The target is a chorismate-binding protein from Flavobacteriales.

Target sequence: MFQFIESICCLNRELRNIDLHQERFERTRADVFPNAPFMSLIEAIQIPDELSNDKYKVRVIYGKEIESIEFIPYEIKEINTIQLHKIGNEITYEFKYADRWFFDEYIKETGCDDLVLVRANYITDAIYSNLIFFNGIEWHTPTTSLLQGTMRESLLREGKILEKNIKTRDLKNYYSFKRINSMMNFDEAQTFDIQVLLDSL

Starting binder sequence: MFGYAQYDNMTEEQLKQELKSNFDLLEENIEVHSENAENGTLDVEKAKKQFKNLFIFIEGAASRLIHKIKHKDEEEPDSDDFEFLF

The two are predicted to dock like this:
């Protein structure tokens, strides 16, 4: 049984970026299964009448078809410790479990709440989030991101962030950064002083 | 944009079953793409991509199973640490 996940933010009983989740859902199924029928996430996800206006993570588990849909109360966790962490070229992000286990080992080794991953001196992603960096004028996201998150894509399409090659040496040109993901939009995301990463150099 | 395979919460037995089910998907790919070739409707690029992804998926599941076997006496992280939120 092949299982893939979409994690969709439901807030005020509305599904965030559902069109982008639909695109990834269909692309993944078309790339793996030879005869996957079209399925609509909007039609499949039935928001329970008793669901509050609070934030929920909608966990969609699917293979060729949808296997389960869960609504899980969700709170954004504060990150107190975060630093740069170098990774090798052995990590690829298409459909790989092994990369998740490497990340768990990195957290154990450093004792940090999250890490900003660096490959060949290029900034990539945090463990569970894409990254955006503020230079005083505009927000940049690494071209070298490892996973194409739905929030990252949404902000790119809206023109709120721009792709840039960001090397570790370029970090001194930024003031602050944020982590963004499907559960954390721009306004919800914690802001970090760039110095927390510069201290890792 | 690429999807994320959910192996993180699978037990050793679930991973073994997942690997066994990969033979069924391989057989289905062979049958479907062979039939499409006979009917003149084969999409070669789609077929290549689907076989490539099947092998990547098998490798990922096998790697995760080996990791679980090697580390079966270790305490697992909290389940919240395995969330895919991209």
């Amino acid at each position: 049984m092949f299982q893939f996940i979409e994690s969709i933010c439901c807030l005020n009983r509305e599904l965030r970026n559902i069109d982008l989740h639909q695109e990834r859902f269909e692309r993944t199924r078309a790339d793996v299964f030879p005869n996957a029928p079209f399925m609509s996430l909007i039609e499949a996800i039935q928001i329970p009448d008793e669901l509050s206006n609070d934030k929920y993570k909608v966990r969609v588990i699917y293979g060729k078809e949808i296997e389960s849909i869960e609504f899980i109360p969700y709170e954004i966790k504060e990150i107190n410790t975060i630093q740069l962490h170098k990774i090798g070229n052995e990590i690829t992000y298409e459909f790989k479990y092994a990369d998740r286990w490497f990340f768990d080992e990195y957290i154990k080794e450093t004792g940090c709440d999250d890490l900003v991953l660096v490959r060949a001196n290029y900034i990539t992603d945090a463990i569970y989030s894409n990254l955006i960096f503020f230079n005083g004028i505009e927000w940049h996201t690494p071209t070298t991101s490892l996973l194409q998150g739905t929030m990252r894509e949404s902000l790119l399409r809206e023109g709120k962030i721009l792709e840039k090659n960001i090397k570790t040496r370029d970090l001194k040109n930024y003031y602050s950064f944020k982590r963004i993901n499907s559960m954390m939009n721009f306004d919800e995301a914690q802001t970090f002083d760039i110095q927390v990463l510069l201290d890792s150099l | 944009m690429f999807g994320y395979a959910q192996y993180d919460n699978m037990t050793e037995e679930q991973l073994k079953q997942e690997l066994k089910s990969n033979f069924d998907l391989l057989e289905e790919n062979i049958e479907v793409h062979s039939e499409n070739a006979e009917n003149g409707t084969l999409d070669v690029e789609k077929a290549k991509k689907q076989f490539k992804n099947l092998f990547i998926f098998i490798e990922g599941a096998a790697s995760r199973l080996i990791h679980k076997i090697k580390h079966k006496d270790e305490e697992e992280p909290d389940s919240d640490d395995f969330e895919f939120l991209f």

All structures and effects on binding described here are computed predictions, not experimental measurements.

## Variant 1: Leu85Asp

What happens when Leu85Asp puts a negative charge in the binder's C-terminal tail?

Result: Predicted affinity is about the same, so the starting design remains the current lead. Leu85 rests against target Asn181, whereas aspartate forms a salt bridge with target Lys57 and a hydrogen bond to Ser7. Both keep their backbone hydrogen bonds with target Ser182. The cost of desolvating the charge, and the loss of binder Phe84's backbone bond to Ser7, may cancel the gains.

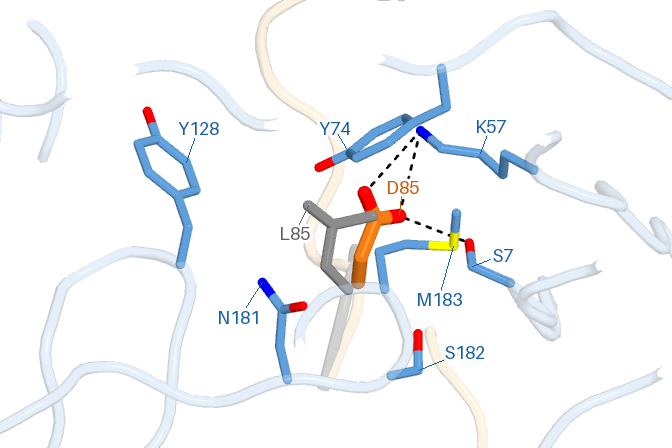
Leu85Asp near target Ser7, Lys57 and Ser182, with the old side chain gray, the new one orange and target residues blue. These views use one predicted model apiece and draw its polar contacts as dashes; the text counts only contacts that most of the models share.

## Variant 2: Phe57Leu + Leu85Asp

What if Leu85Asp comes with Phe57Leu, in the binder's second helix?

Result: The modelled interaction gets stronger, and this pair becomes the current lead. Leu57 keeps the ring's contact with target Phe4 but trades Phe2 for Val32 and Tyr97. Since Asp85 alone changes little, the gain points to Leu57, whose branched shape may fit this hydrophobic patch better.

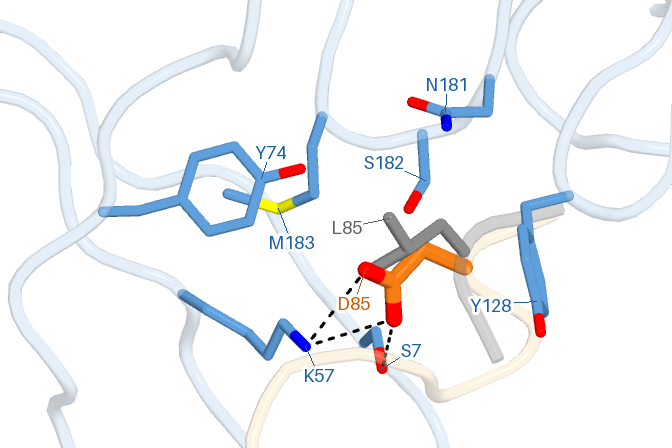
Leu85Asp beside target Ser7, Lys57 and Met183.

## Variant 3: Phe2Met + Leu25Phe

How does the binder respond to Phe2Met in its N-terminal loop and Leu25Phe in its first helix?

Result: It is a poorer predicted binder, and both mutations are dropped. Position 2 moves from target Lys96 to Leu147, while Phe25 adds target Met1 and Phe2 to its Phe33 contact. Binder Glu28, however, loses target Pro34 and its salt bridge with Lys64. The larger ring may displace the helix, though either mutation could be responsible.

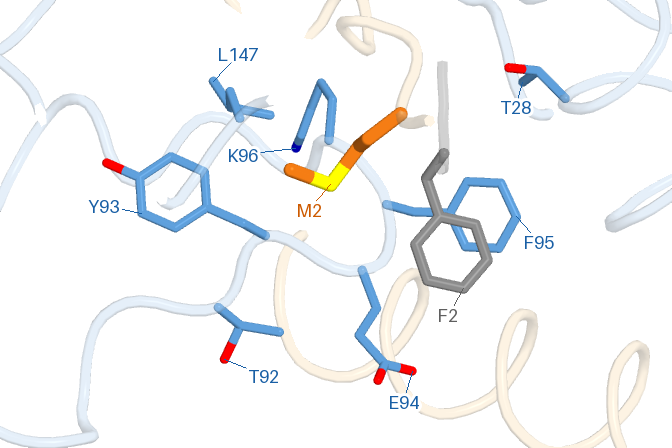
Phe2Met with target Phe95, Lys96 and Leu147.

## Variant 4: Phe86Ile

Does it matter if Phe86Ile removes the ring from the binder's last residue?

Result: The modelled interaction holds about steady, and the current lead stays. Isoleucine gives up target Asp125, Tyr128 and Asn130 for Gly149 and Asn181. It retains Ser129, Leu147 and a backbone hydrogen bond with Thr150, suggesting that this site does not require an aromatic group.

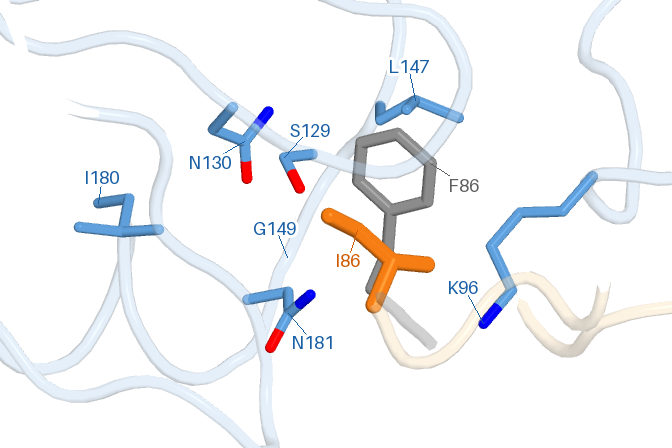
Phe86Ile among target Ser129, Leu147, Gly149 and Asn181.

## Variant 5: Glu18Ala + Asp85Leu

What follows when Glu18Ala shortens a side chain on the binder's first helix and Asp85Leu restores the tail's leucine?

Result: Predicted affinity increases, and both mutations enter the current lead. Glu18 lies against target Met1, while Ala18 only grazes Gln3. Leu85 returns to target Asn181, giving up the Lys57 salt bridge. Leucine and aspartate are comparable in variant 1, so Ala18 is the likelier contributor, perhaps because it removes an unpaired charge from the interface.

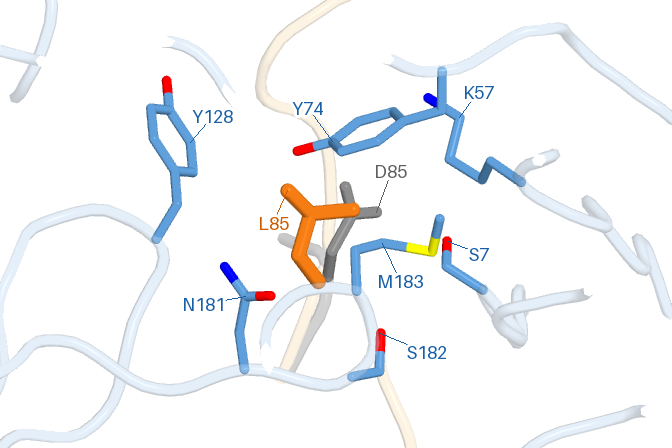
Asp85Leu near target Lys57, Asn181 and Ser182.

## Variant 6: Phe82Leu + Leu85Gln

How does the binder's tail take a smaller hydrophobe, Phe82Leu, together with a neutral amide, Leu85Gln?

Result: The variant is comparable by the score and is not kept. Leu82 still meets target Tyr128 and adds Asp104, but loses a backbone hydrogen bond to Arg100. Gln85 hydrogen-bonds to target Lys57 and Tyr74. Such bonds replace ones made with water, which may explain the lack of net gain.

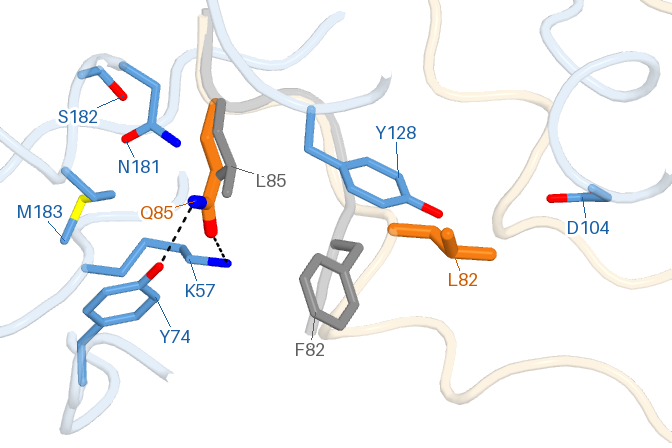
Phe82Leu + Leu85Gln with target Lys57, Tyr74, Asp104 and Tyr128.

## Variant 7: Asp8Tyr + Ser79Asp

What comes of Asp8Tyr in the binder's N-terminal loop, paired with Ser79Asp in its tail?

Result: Predicted affinity hardly moves, and neither mutation is retained. Tyr8 exchanges a salt bridge with target Arg100 for contact with Trp101 and a hydrogen bond to Asp104, plausibly an even trade. Neither side chain at binder position 79 engages the target consistently.

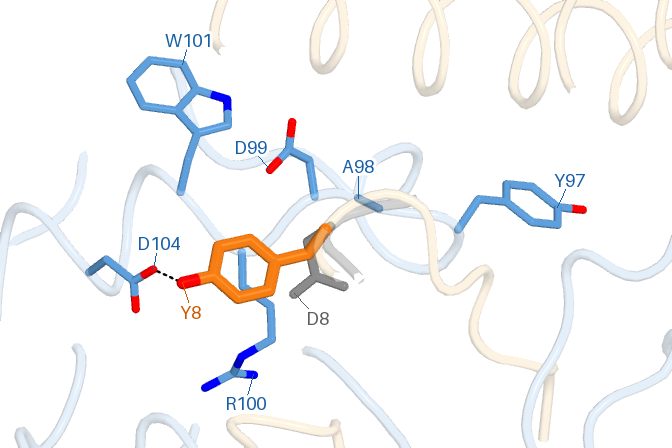
Asp8Tyr beside target Arg100, Trp101 and Asp104.

## Variant 8: Ala5Val + Ser79Gln

What does extra bulk near both ends of the binder do, through Ala5Val + Ser79Gln?

Result: The pair is computed to be roughly neutral, leaving the current lead in place. Val5 keeps target Phe4 and swaps Tyr97 for Gln3, while Gln79 merely brushes Arg59. The added atoms seem mostly to redistribute contact.

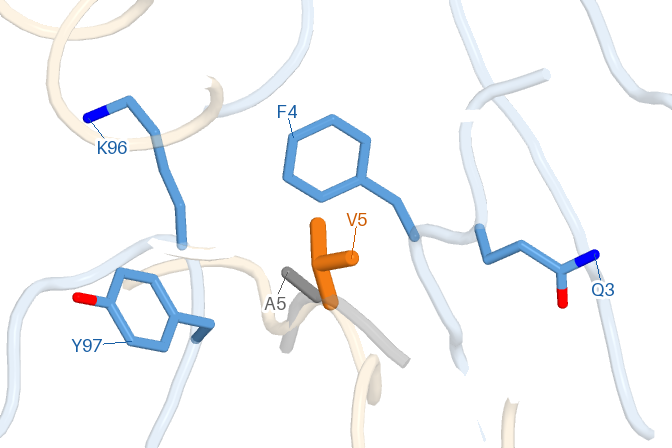
Ala5Val near target Gln3, Phe4 and Tyr97.

## Variant 9: Leu54Thr

How does a smaller, more polar residue fare in the binder's second helix, with Leu54Thr?

Result: The mutation is computed to be favorable and joins the current lead. Leu54 has no persistent target contact at this stage, and Thr54 only skims target Val32. Some contacts disappear elsewhere, including that between binder Leu57 and target Val32. The contacts do not explain this gain.

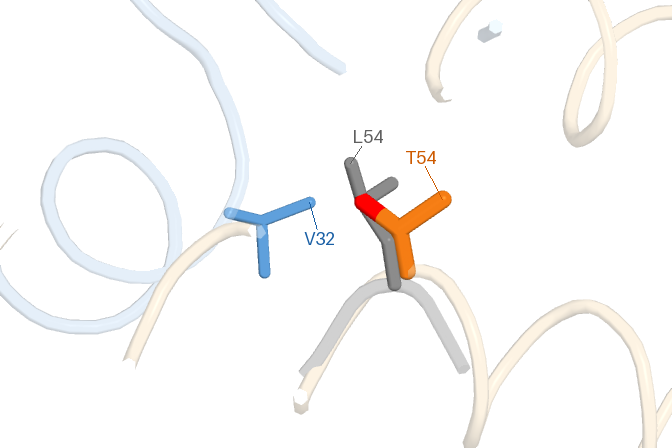
Leu54Thr next to target Val32.

## Variant 10: Ala18Thr + Ser63Lys

What if each binder helix receives a larger polar residue, through Ala18Thr + Ser63Lys?

Result: This is an equivalent predicted binder, and it is set aside. Thr18 touches target Gln3 just as alanine does. Position 63 shifts from a glancing contact with target Asp99 to one with Trp101, so the new charge appears to find no partner.

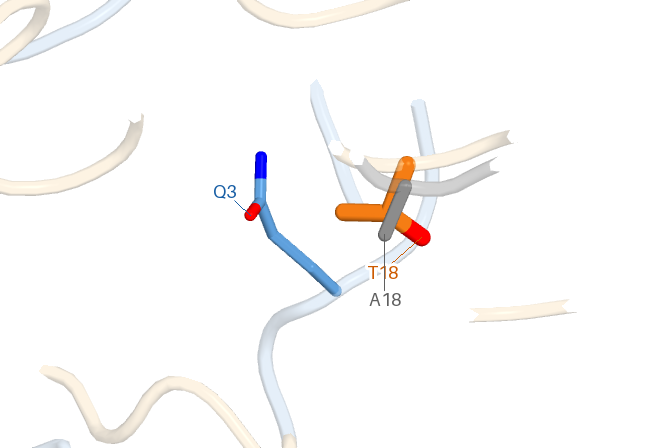
Ala18Thr alongside target Gln3.

## Variant 11: Gln6Arg + Glu83Gln

What happens when Gln6Arg + Glu83Gln makes the binder's terminal loops more positive?

Result: The modelled interaction is essentially unchanged, and the current lead stands. Arg6 preserves the backbone hydrogen bond with target Gln3 and reaches Ile61. Gln83 loses the salt bridges with target Lys57 and Arg59. Either those bridges contribute little or Arg6 compensates.

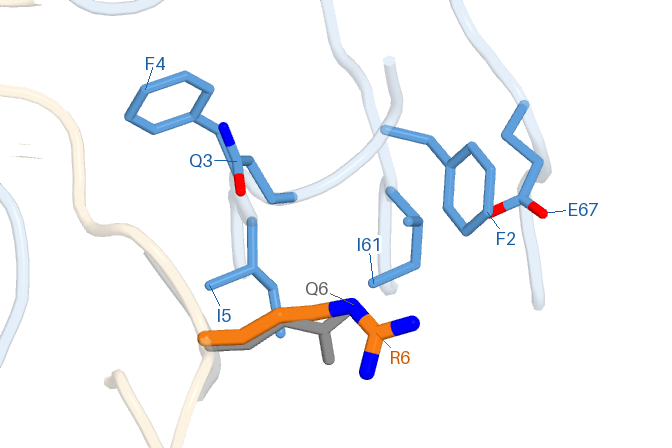
Gln6Arg with target Gln3, Ile5 and Ile61.

## Variant 12: Phe2Met + Leu57Arg

How does Phe2Met fare alongside Leu57Arg, which adds a charge to the binder's second helix?

Result: Predicted affinity decreases sharply, and the pair is discarded. Met2 settles against target Phe95, where the original ring makes only faint contacts nearby. Arg57 keeps leucine's partner, target Phe4, and adds Phe2 and Tyr97, but forms no salt bridge. Burying a charge among these rings is a plausible cause. Still, Phe2Met also appears in the weakened variant 3 and may share the blame.

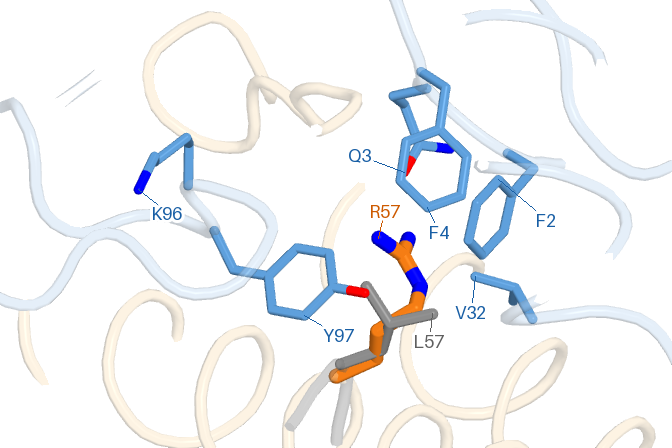
Leu57Arg among target Phe2, Phe4, Val32 and Tyr97.

## Variant 13: Glu83Asp + Leu85Phe

What do a shorter acid and a larger hydrophobe, Glu83Asp + Leu85Phe, do in the binder's tail?

Result: By the score, the variant is level with the current lead, which stays. Asp83 loses target Ile5 but maintains the salt bridges with Lys57 and Arg59. Phe85 spreads onto target Ser7, Lys57, Tyr74 and Met183. Its backbone bonds to Ser182 persist, as with every residue tried here, and may matter more than the side chain.

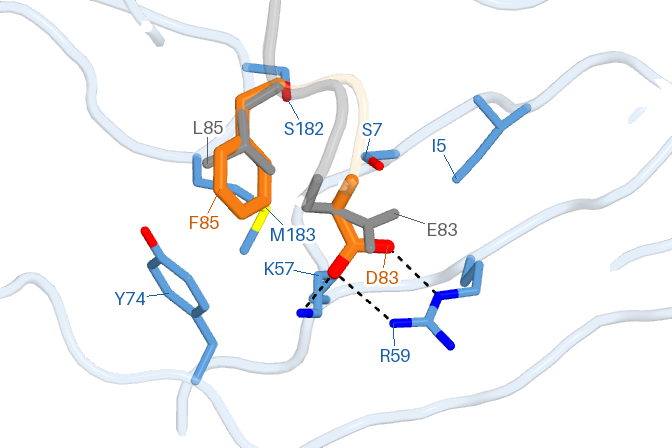
Glu83Asp + Leu85Phe near target Lys57, Arg59, Tyr74 and Ser182.

## Variant 14: Tyr4His

Does ring size matter in the binder's N-terminal loop when Tyr4His is made?

Result: Predicted affinity stays much the same, and tyrosine is retained. His4 keeps the backbone pairing with target Ile5. It leaves Tyr97 and Arg100 but hydrogen-bonds to the backbone of Lys96, which may offset the loss.

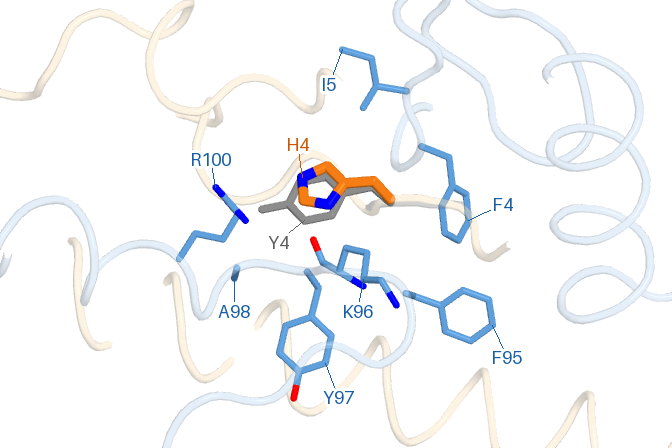
Tyr4His with target Ile5, Lys96, Tyr97 and Arg100.

## Variant 15: Tyr4Met

And what if Tyr4Met replaces that ring with a flexible chain?

Result: The change is computed to be about neutral and is not adopted. Met4 touches target Tyr97 and Leu147, losing Arg100 and the backbone pairing with Ile5. Neither the ring nor that pairing therefore seems essential.

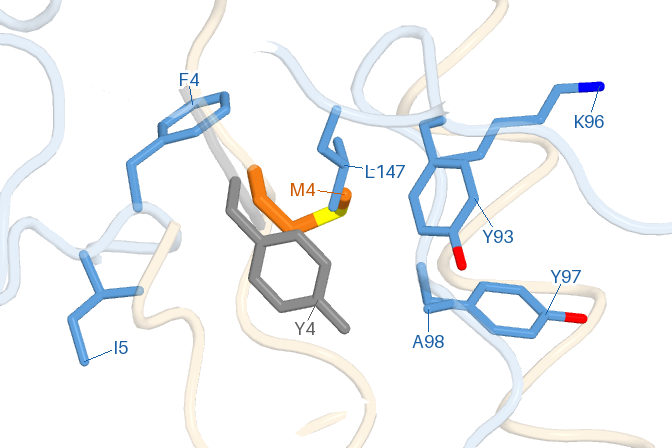
Tyr4Met near target Ile5, Tyr97 and Leu147.

## The overall best design

Variant 9 ranks highest. It carries Glu18Ala + Leu54Thr + Phe57Leu and is a far better predicted binder than the start, with a confidently modelled interface.

Final binder sequence: MFGYAQYDNMTEEQLKQALKSNFDLLEENIEVHSENAENGTLDVEKAKKQFKNTFILIEGAASRLIHKIKHKDEEEPDSDDFEFLF

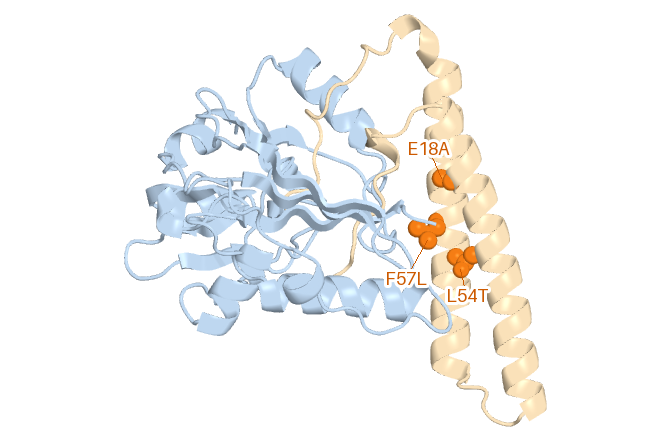
The final complex, with the target pale blue, the binder pale orange and the side chains of Ala18, Thr54 and Leu57 as orange spheres.

## What does this target want from a binder?

The predictions favor a binder that engages through both terminal loops and both helices. In the N-terminal loop, Met1 nestles against target Leu20 and Arg24, while the backbone of residues 3 to 6 bonds to target Thr28, Ile5, Lys96 and Gln3. In the tail, hydrophobic residues at 82, 84 and 86 cover target Tyr128, Ile5 and Leu147, and position 85 holds target Ser182 through its backbone. Binder Leu25, Glu28 and Gln50 gather around target Phe33 and Pro34.

On the helices, the preferred choices are aliphatic leucine at 57 against target Phe4, a small uncharged residue at 18, and threonine over leucine at 54. Binder positions 4 and 85 tolerate varied side chains, and extra contacts at 85 bring no evident predicted gain. Arginine at 57 and phenylalanine at 25 are best avoided, as is methionine at 2, although their effects are seen only in combination.